# Shaping a minibinder's interface with a YdhG-like protein

The target was a YdhG-like domain-containing protein from Actinomycetes: MTKPTSIDEHLASLDGRAASRLRELRALIHEAAPEVTEALTWGNPAFLHPSGMILVIVGTYAAHANLAVTPSTREAFAAELTEFGTGKGTVKLPDDQPVPTDLLRRMVAYRLAEYEQRGVTWM

The starting design was a 68-residue minibinder: SEEEDREEVFFHFIDYQRELYRLYKKYGSEKKFRAAAHRLLREDPGLSSRRIKRVIDFFLRAVEEMEQ

The binder's first helix crossed a patch of target strands and loops. Its Glu3 and Glu7 sat by target Tyr61, Phe10 and Phe11 covered the strands, Asp15 met the loop around target Lys88, and Arg18 and Tyr21 reached target Met123. The third helix rested against target Trp42 and Met123. All structures and binding outcomes here were computed by a prediction model rather than measured.

## The Lys88 loop and Met123 on the target

The first step combined Glu3Lys, Asp15Thr and Arg18Lys, and was predicted to bind far worse than the start. Binder Glu3 had hydrogen-bonded to the target backbone at Ala62, Asp15 had done so at Lys88 and Gly89, and Arg18 had touched target Met123. Disturbing these contacts may have mattered, but the variant had no reliable pose to inspect.

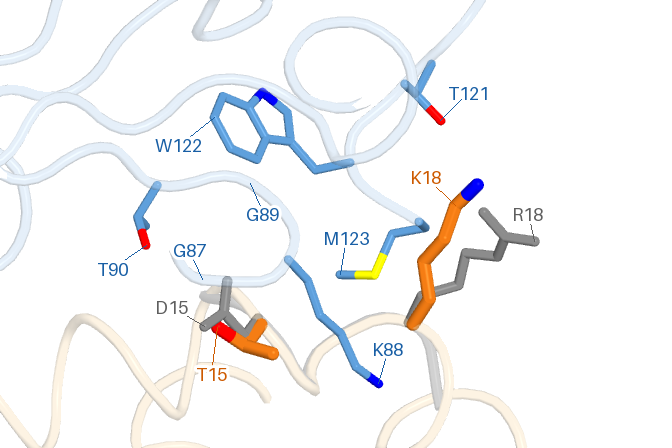
Asp15Thr and Arg18Lys are overlaid on the earlier pose near target Lys88 and Met123, with old side chains gray, new ones orange and target residues blue. Throughout, dashed lines are the polar contacts of just the one model drawn; the description keeps to bonds found in a majority of the models.

Glu7Trp, Asp15Lys and Arg61Leu together made predicted binding worse. Binder Glu7 had hydrogen-bonded to target His64 and Asn66, while Arg61 only grazed target Trp42. The new placement was uncertain, but tryptophan may have crowded a polar site, and the added lysine may have repelled target Lys88.

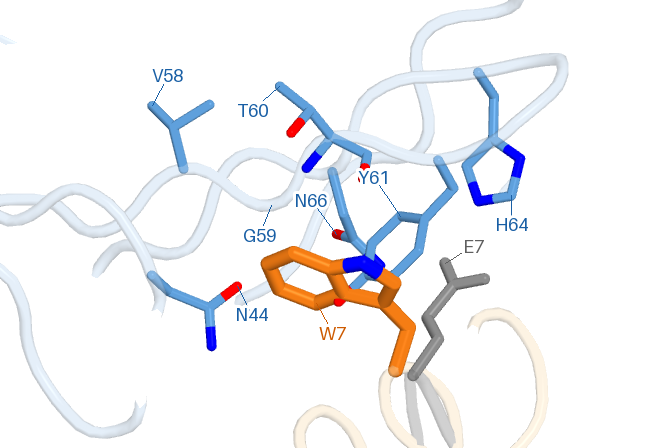
Glu7Trp is overlaid on the earlier pose near target Tyr61, His64 and Asn66.

Met66Ser, in the third helix, was predicted to bind better and became the best design so far. Methionine had leaned on target Met123, whereas serine made no lasting contact. Removing bulk may have let the binder settle differently against the target.

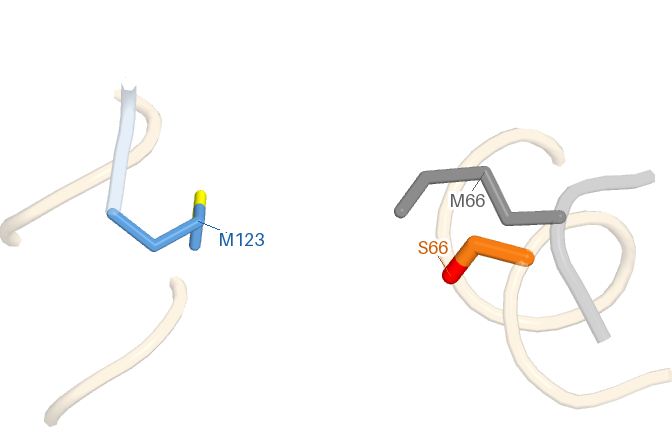
Met66Ser is shown with target Met123.

## The first helix across the target's strands

Adding Glu7Leu, Glu8Ser and Arg61Gly to that design gave far worse predicted binding. Both binder glutamates had lain against target Tyr61 and hydrogen-bonded to it through their backbones. No dependable pose emerged, though serine and glycine could have weakened their helices.

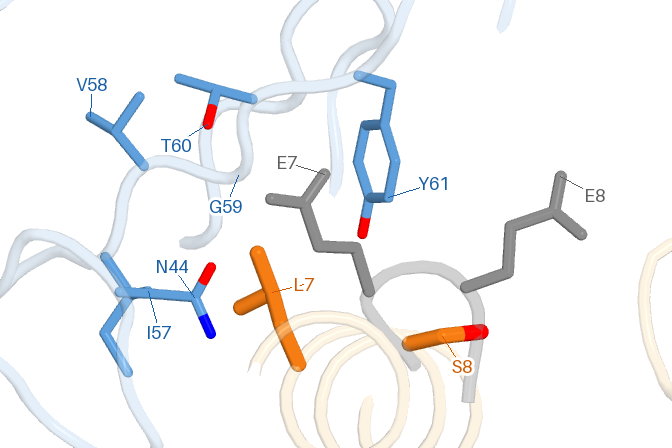
Glu7Leu and Glu8Ser are shown near target Thr60 and Tyr61.

With Glu4Leu, Phe11His and Arg18Leu, the design was predicted to bind much worse. Binder Glu4 had been marginal, but Phe11 had covered target Asn44, Ile57, Gly59, Asn66 and Ala68, and Arg18 had hydrogen-bonded to the target backbone at Thr121 and Met123. A leucine side chain cannot make such bonds, a possible cause, although the new contacts were unresolved.

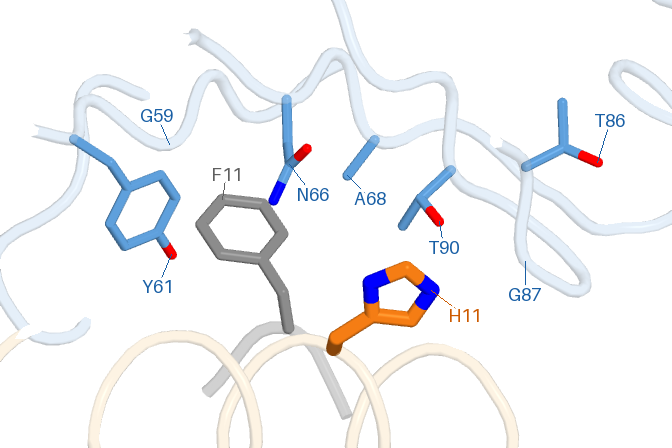
Phe11His is shown among target Tyr61, Asn66, Ala68 and Thr90.

The next step, Glu4Val, Arg18Phe and Tyr21Leu, was also predicted to bind far worse. It again removed the hydrogen-bonding group at binder position 18, and took away a ring that had rested on target Met123. With the pose uncertain, the blame could not be divided.

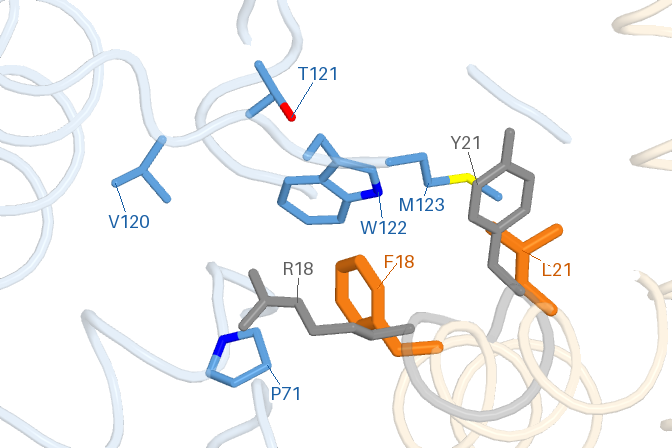
Arg18Phe and Tyr21Leu are shown near target Pro71, Thr121 and Met123.

Phe11Asn with Gln17Ala was predicted to bind far better, and both edits were carried forward. In place of the ring's broad packing, binder Asn11 hydrogen-bonded to target Asn66 and touched target Thr90. Binder Ala17 met target Trp122 as well as Met123, which glutamine had already reached.

The pose shifted too. Binder Glu3 regained its bond to the target Ala62 backbone, Arg6 reached target Tyr61, and Phe13 met target Trp42. Meanwhile, binder Phe10 left target Asn44, and Asp15 lost its bonds to target Thr90. Smaller side chains may have seated the helix better, but neither edit was tested alone.

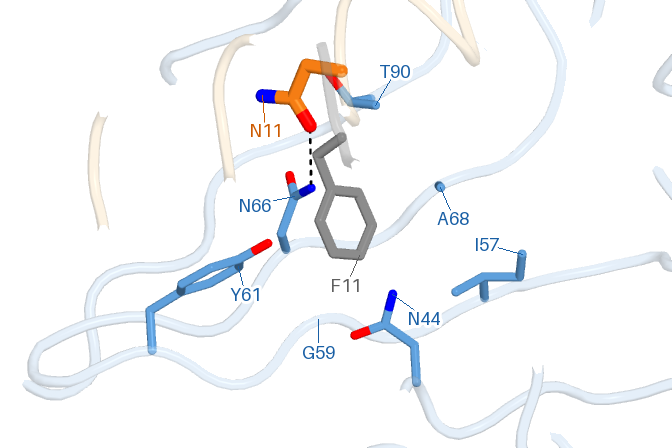
Phe11Asn is shown with target Ile57, Asn66 and Thr90.

## Around target Tyr61 and Ala62

Predicted binding became far worse with Glu3Arg and Glu7Ile. Both binder glutamates had touched target Tyr61, with Glu3 bonding to the target Ala62 backbone and Glu7 to target His64. The variant could not be placed reliably, but a positive side chain and a hydrocarbon were plausibly poor substitutes for hydrogen-bond acceptors.

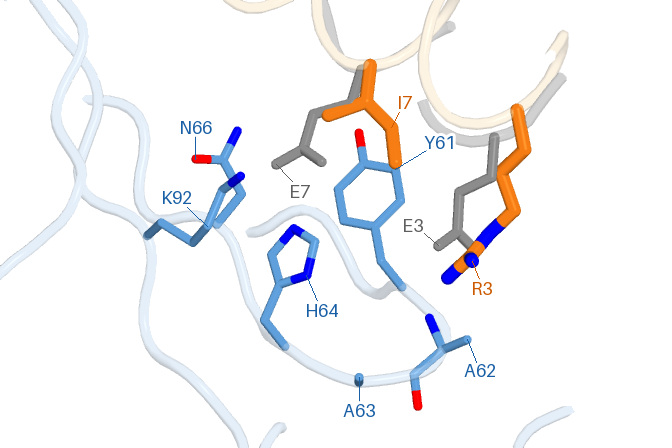
Glu7Ile and Glu3Arg are overlaid on the earlier pose near target Tyr61, Ala62 and His64.

The pair Glu3Asp and Arg6Val was predicted to bind worse. Neither new residue held on to the target, so both contacts with target Tyr61 disappeared, along with the bond to target Ala62.

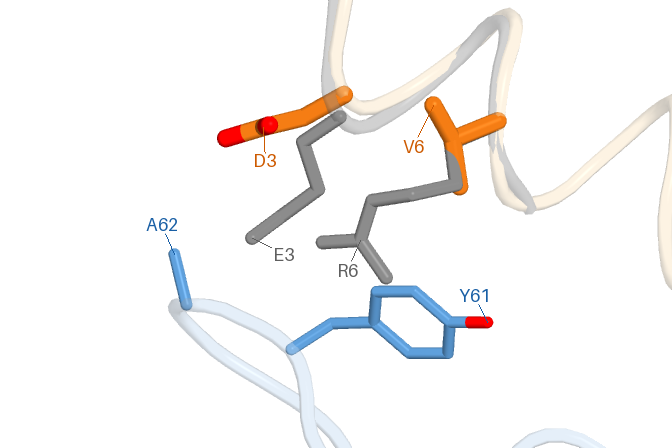
Glu3Asp and Arg6Val are shown with target Tyr61 and Ala62.

Arg6Glu, Asn11Val and Gly28Lys led to worse predicted binding. Binder position 6 left target Tyr61, and Val11, unable to replace asparagine's hydrogen bond, only brushed target Asn66, Gly87 and Thr90. Binder loop position 28 had no stable contact before or after. Elsewhere, binder Phe10 lost target Trp42 and Arg18 lost a bond to target Thr121, so several losses may have added up.

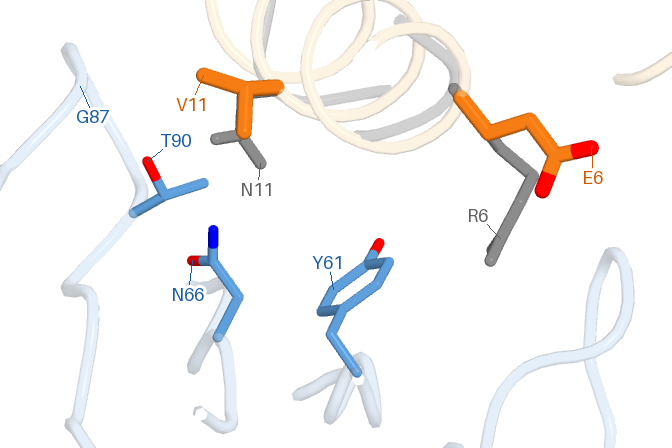
Asn11Val and Arg6Glu are shown near target Tyr61, Asn66 and Thr90.

Arg6Ile alone left predicted binding about the same and was not kept. Isoleucine gave up arginine's contact with target Tyr61, suggesting that this contact contributed little.

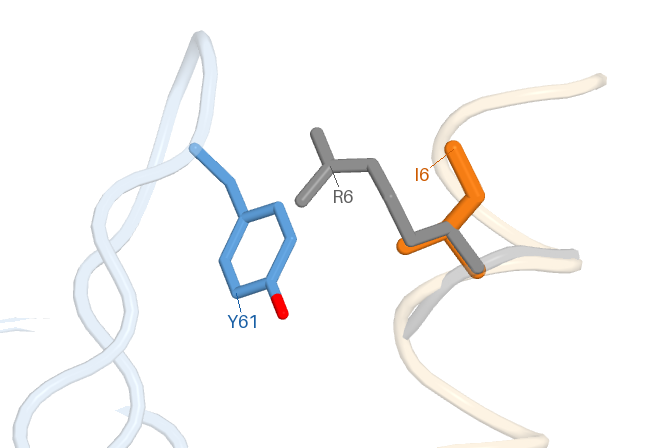
Arg6Ile is shown with target Tyr61.

On its own, Glu3Asp was predicted to bind worse. Aspartate kept the charge but was one carbon shorter, apparently too short to reach target Tyr61 and the Ala62 backbone. Binder Arg6 also left target Tyr61, and Arg18 lost a bond to target Thr121. This edit could have accounted for the earlier result with Arg6Val.

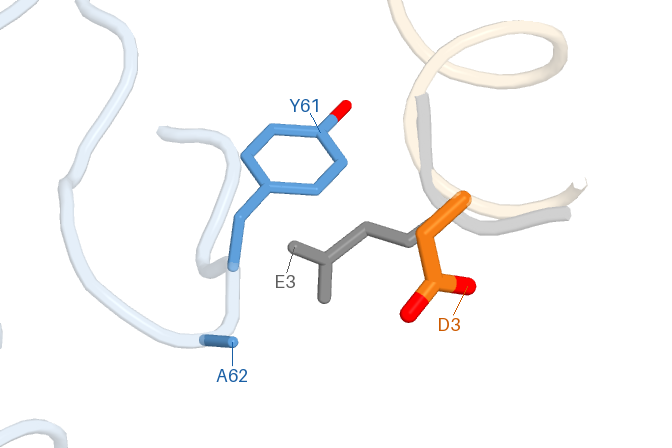
Glu3Asp is shown with target Tyr61 and Ala62.

## The middle of the first helix and the binder's periphery

Arg18Asn was predicted to bind about equally well, and arginine stayed. Arginine had bonded to the backbone and side chain of target Thr121 and lain against target Trp122 and Met123. Asparagine bonded to the target backbone at Thr121 and Met123. Binder Phe13 and Ile14 gained packing while Arg6 and Phe10 lost some, perhaps an even trade.

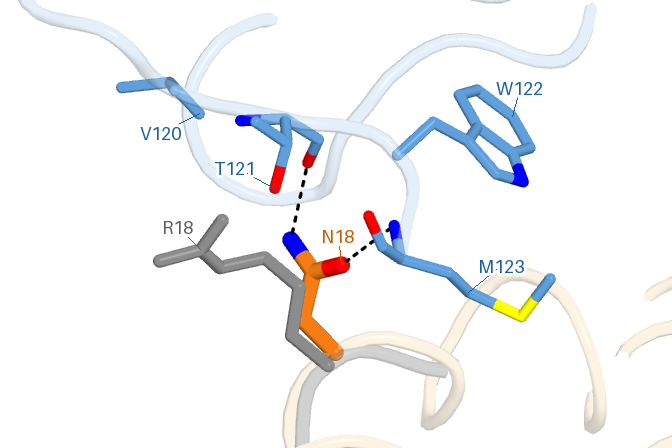
Arg18Asn is shown beside target Thr121, Trp122 and Met123.

Combining Phe10Ala, Ile14Met and Ala17Ser made predicted binding much worse. Binder Phe10 had covered target Trp42, Ile57 and Ala68, Ile14 had fitted against target Ala68, Gly89 and Thr90, and Ala17 had met target Trp122 and Met123. No clear pose remained, possibly because so much nonpolar packing changed at once.

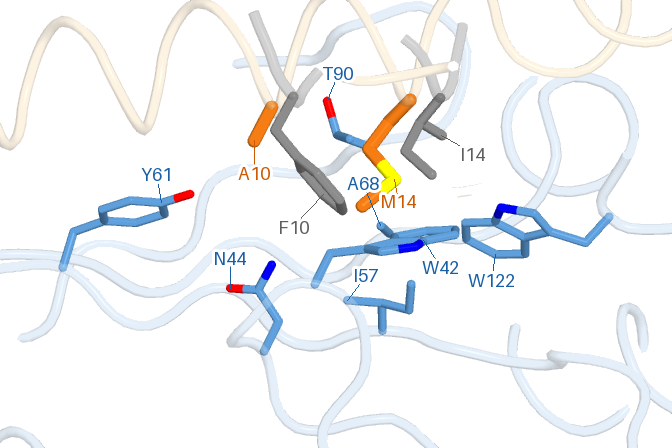
Ile14Met and Phe10Ala are shown among target Trp42, Ile57, Ala68 and Thr90.

A design carrying Ile14Lys and Phe58Ile was predicted to bind far worse. Its placement was doubtful, but lysine probably brought a charge into the snug site by target Ala68. The second edit removed a third-helix ring that had rested on target Trp42, and either change could have been responsible.

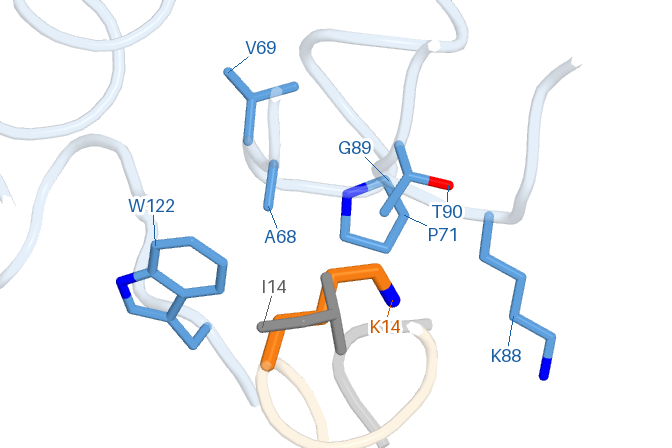
Ile14Lys is shown near target Ala68, Gly89 and Thr90.

Tyr16Thr gave worse predicted binding. Tyrosine had hydrogen-bonded to target Lys88, whereas threonine found no steady partner, presumably because its hydroxyl lay too close to the helix. Binder Phe10, Ala17 and Arg18 also lost contacts with target Trp42, Met123 and Thr121, respectively.

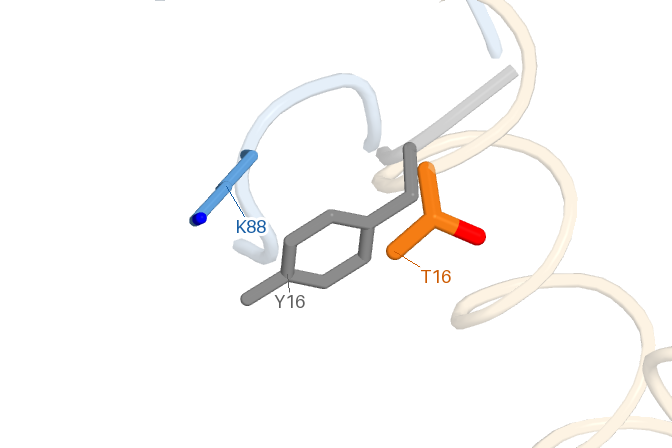
Tyr16Thr is shown with target Lys88.

With Glu8Lys, Ala35Lys and Glu64Ala, one in each helix, the design was predicted to bind better, and all three edits were kept. None of these positions touched the target consistently before or after. Binder Arg6 left target Tyr61, and Asn11 lost its bond to target Asn66, so the contacts did not explain the gain.

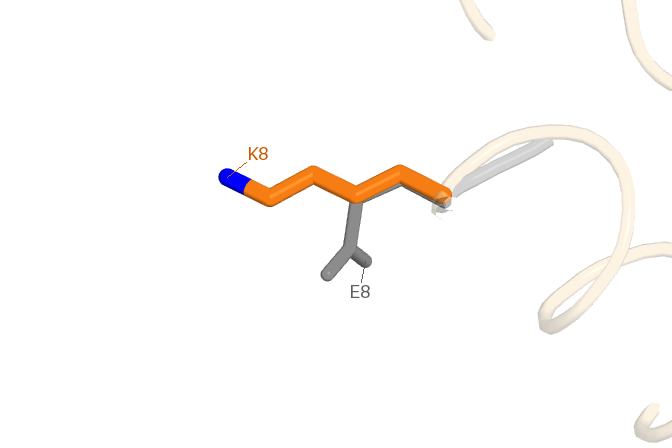
Glu8Lys is shown with no target residue close enough to draw.

## The interface as a whole

The best design overall carried Glu8Lys, Phe11Asn, Gln17Ala, Ala35Lys, Glu64Ala and Met66Ser. Its interface was confidently modelled, and it was predicted to bind far better than the start: SEEEDREKVFNHFIDYARELYRLYKKYGSEKKFRKAAHRLLREDPGLSSRRIKRVIDFFLRAVAESEQ

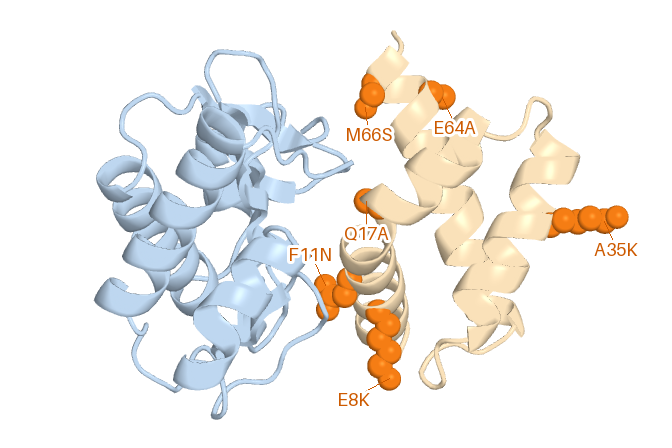
The final complex shows the target in pale blue and the binder in pale orange, with side chains changed from the start as orange spheres.

The predictions favored a first helix with a nonpolar center: binder Phe10 and Phe13 on target Trp42, supported by Phe58 from the third helix, and Ile14 on target Ala68, Gly89 and Thr90. Beside this center, they favored the smaller binder residues Asn11 and Ala17 as a pair, and, farther out, serine over methionine at position 66.

Around the center, the favored designs had polar side chains with enough reach. These were binder Glu3 for the target Ala62 backbone, Glu7 for target His64 and Asn66, Asp15 and Tyr16 for the target Lys88 loop, and arginine or asparagine at position 18 for the target Thr121 backbone. Binder position 6 tolerated losing its contact.

The predictions argued most directly against shortening binder Glu3 or Tyr16. Less certainly, because those edits came in groups, they disfavored removing the acids at binder positions 7 and 15 or the rings at 10 and 58, putting a charge at 14, or making 18 nonpolar.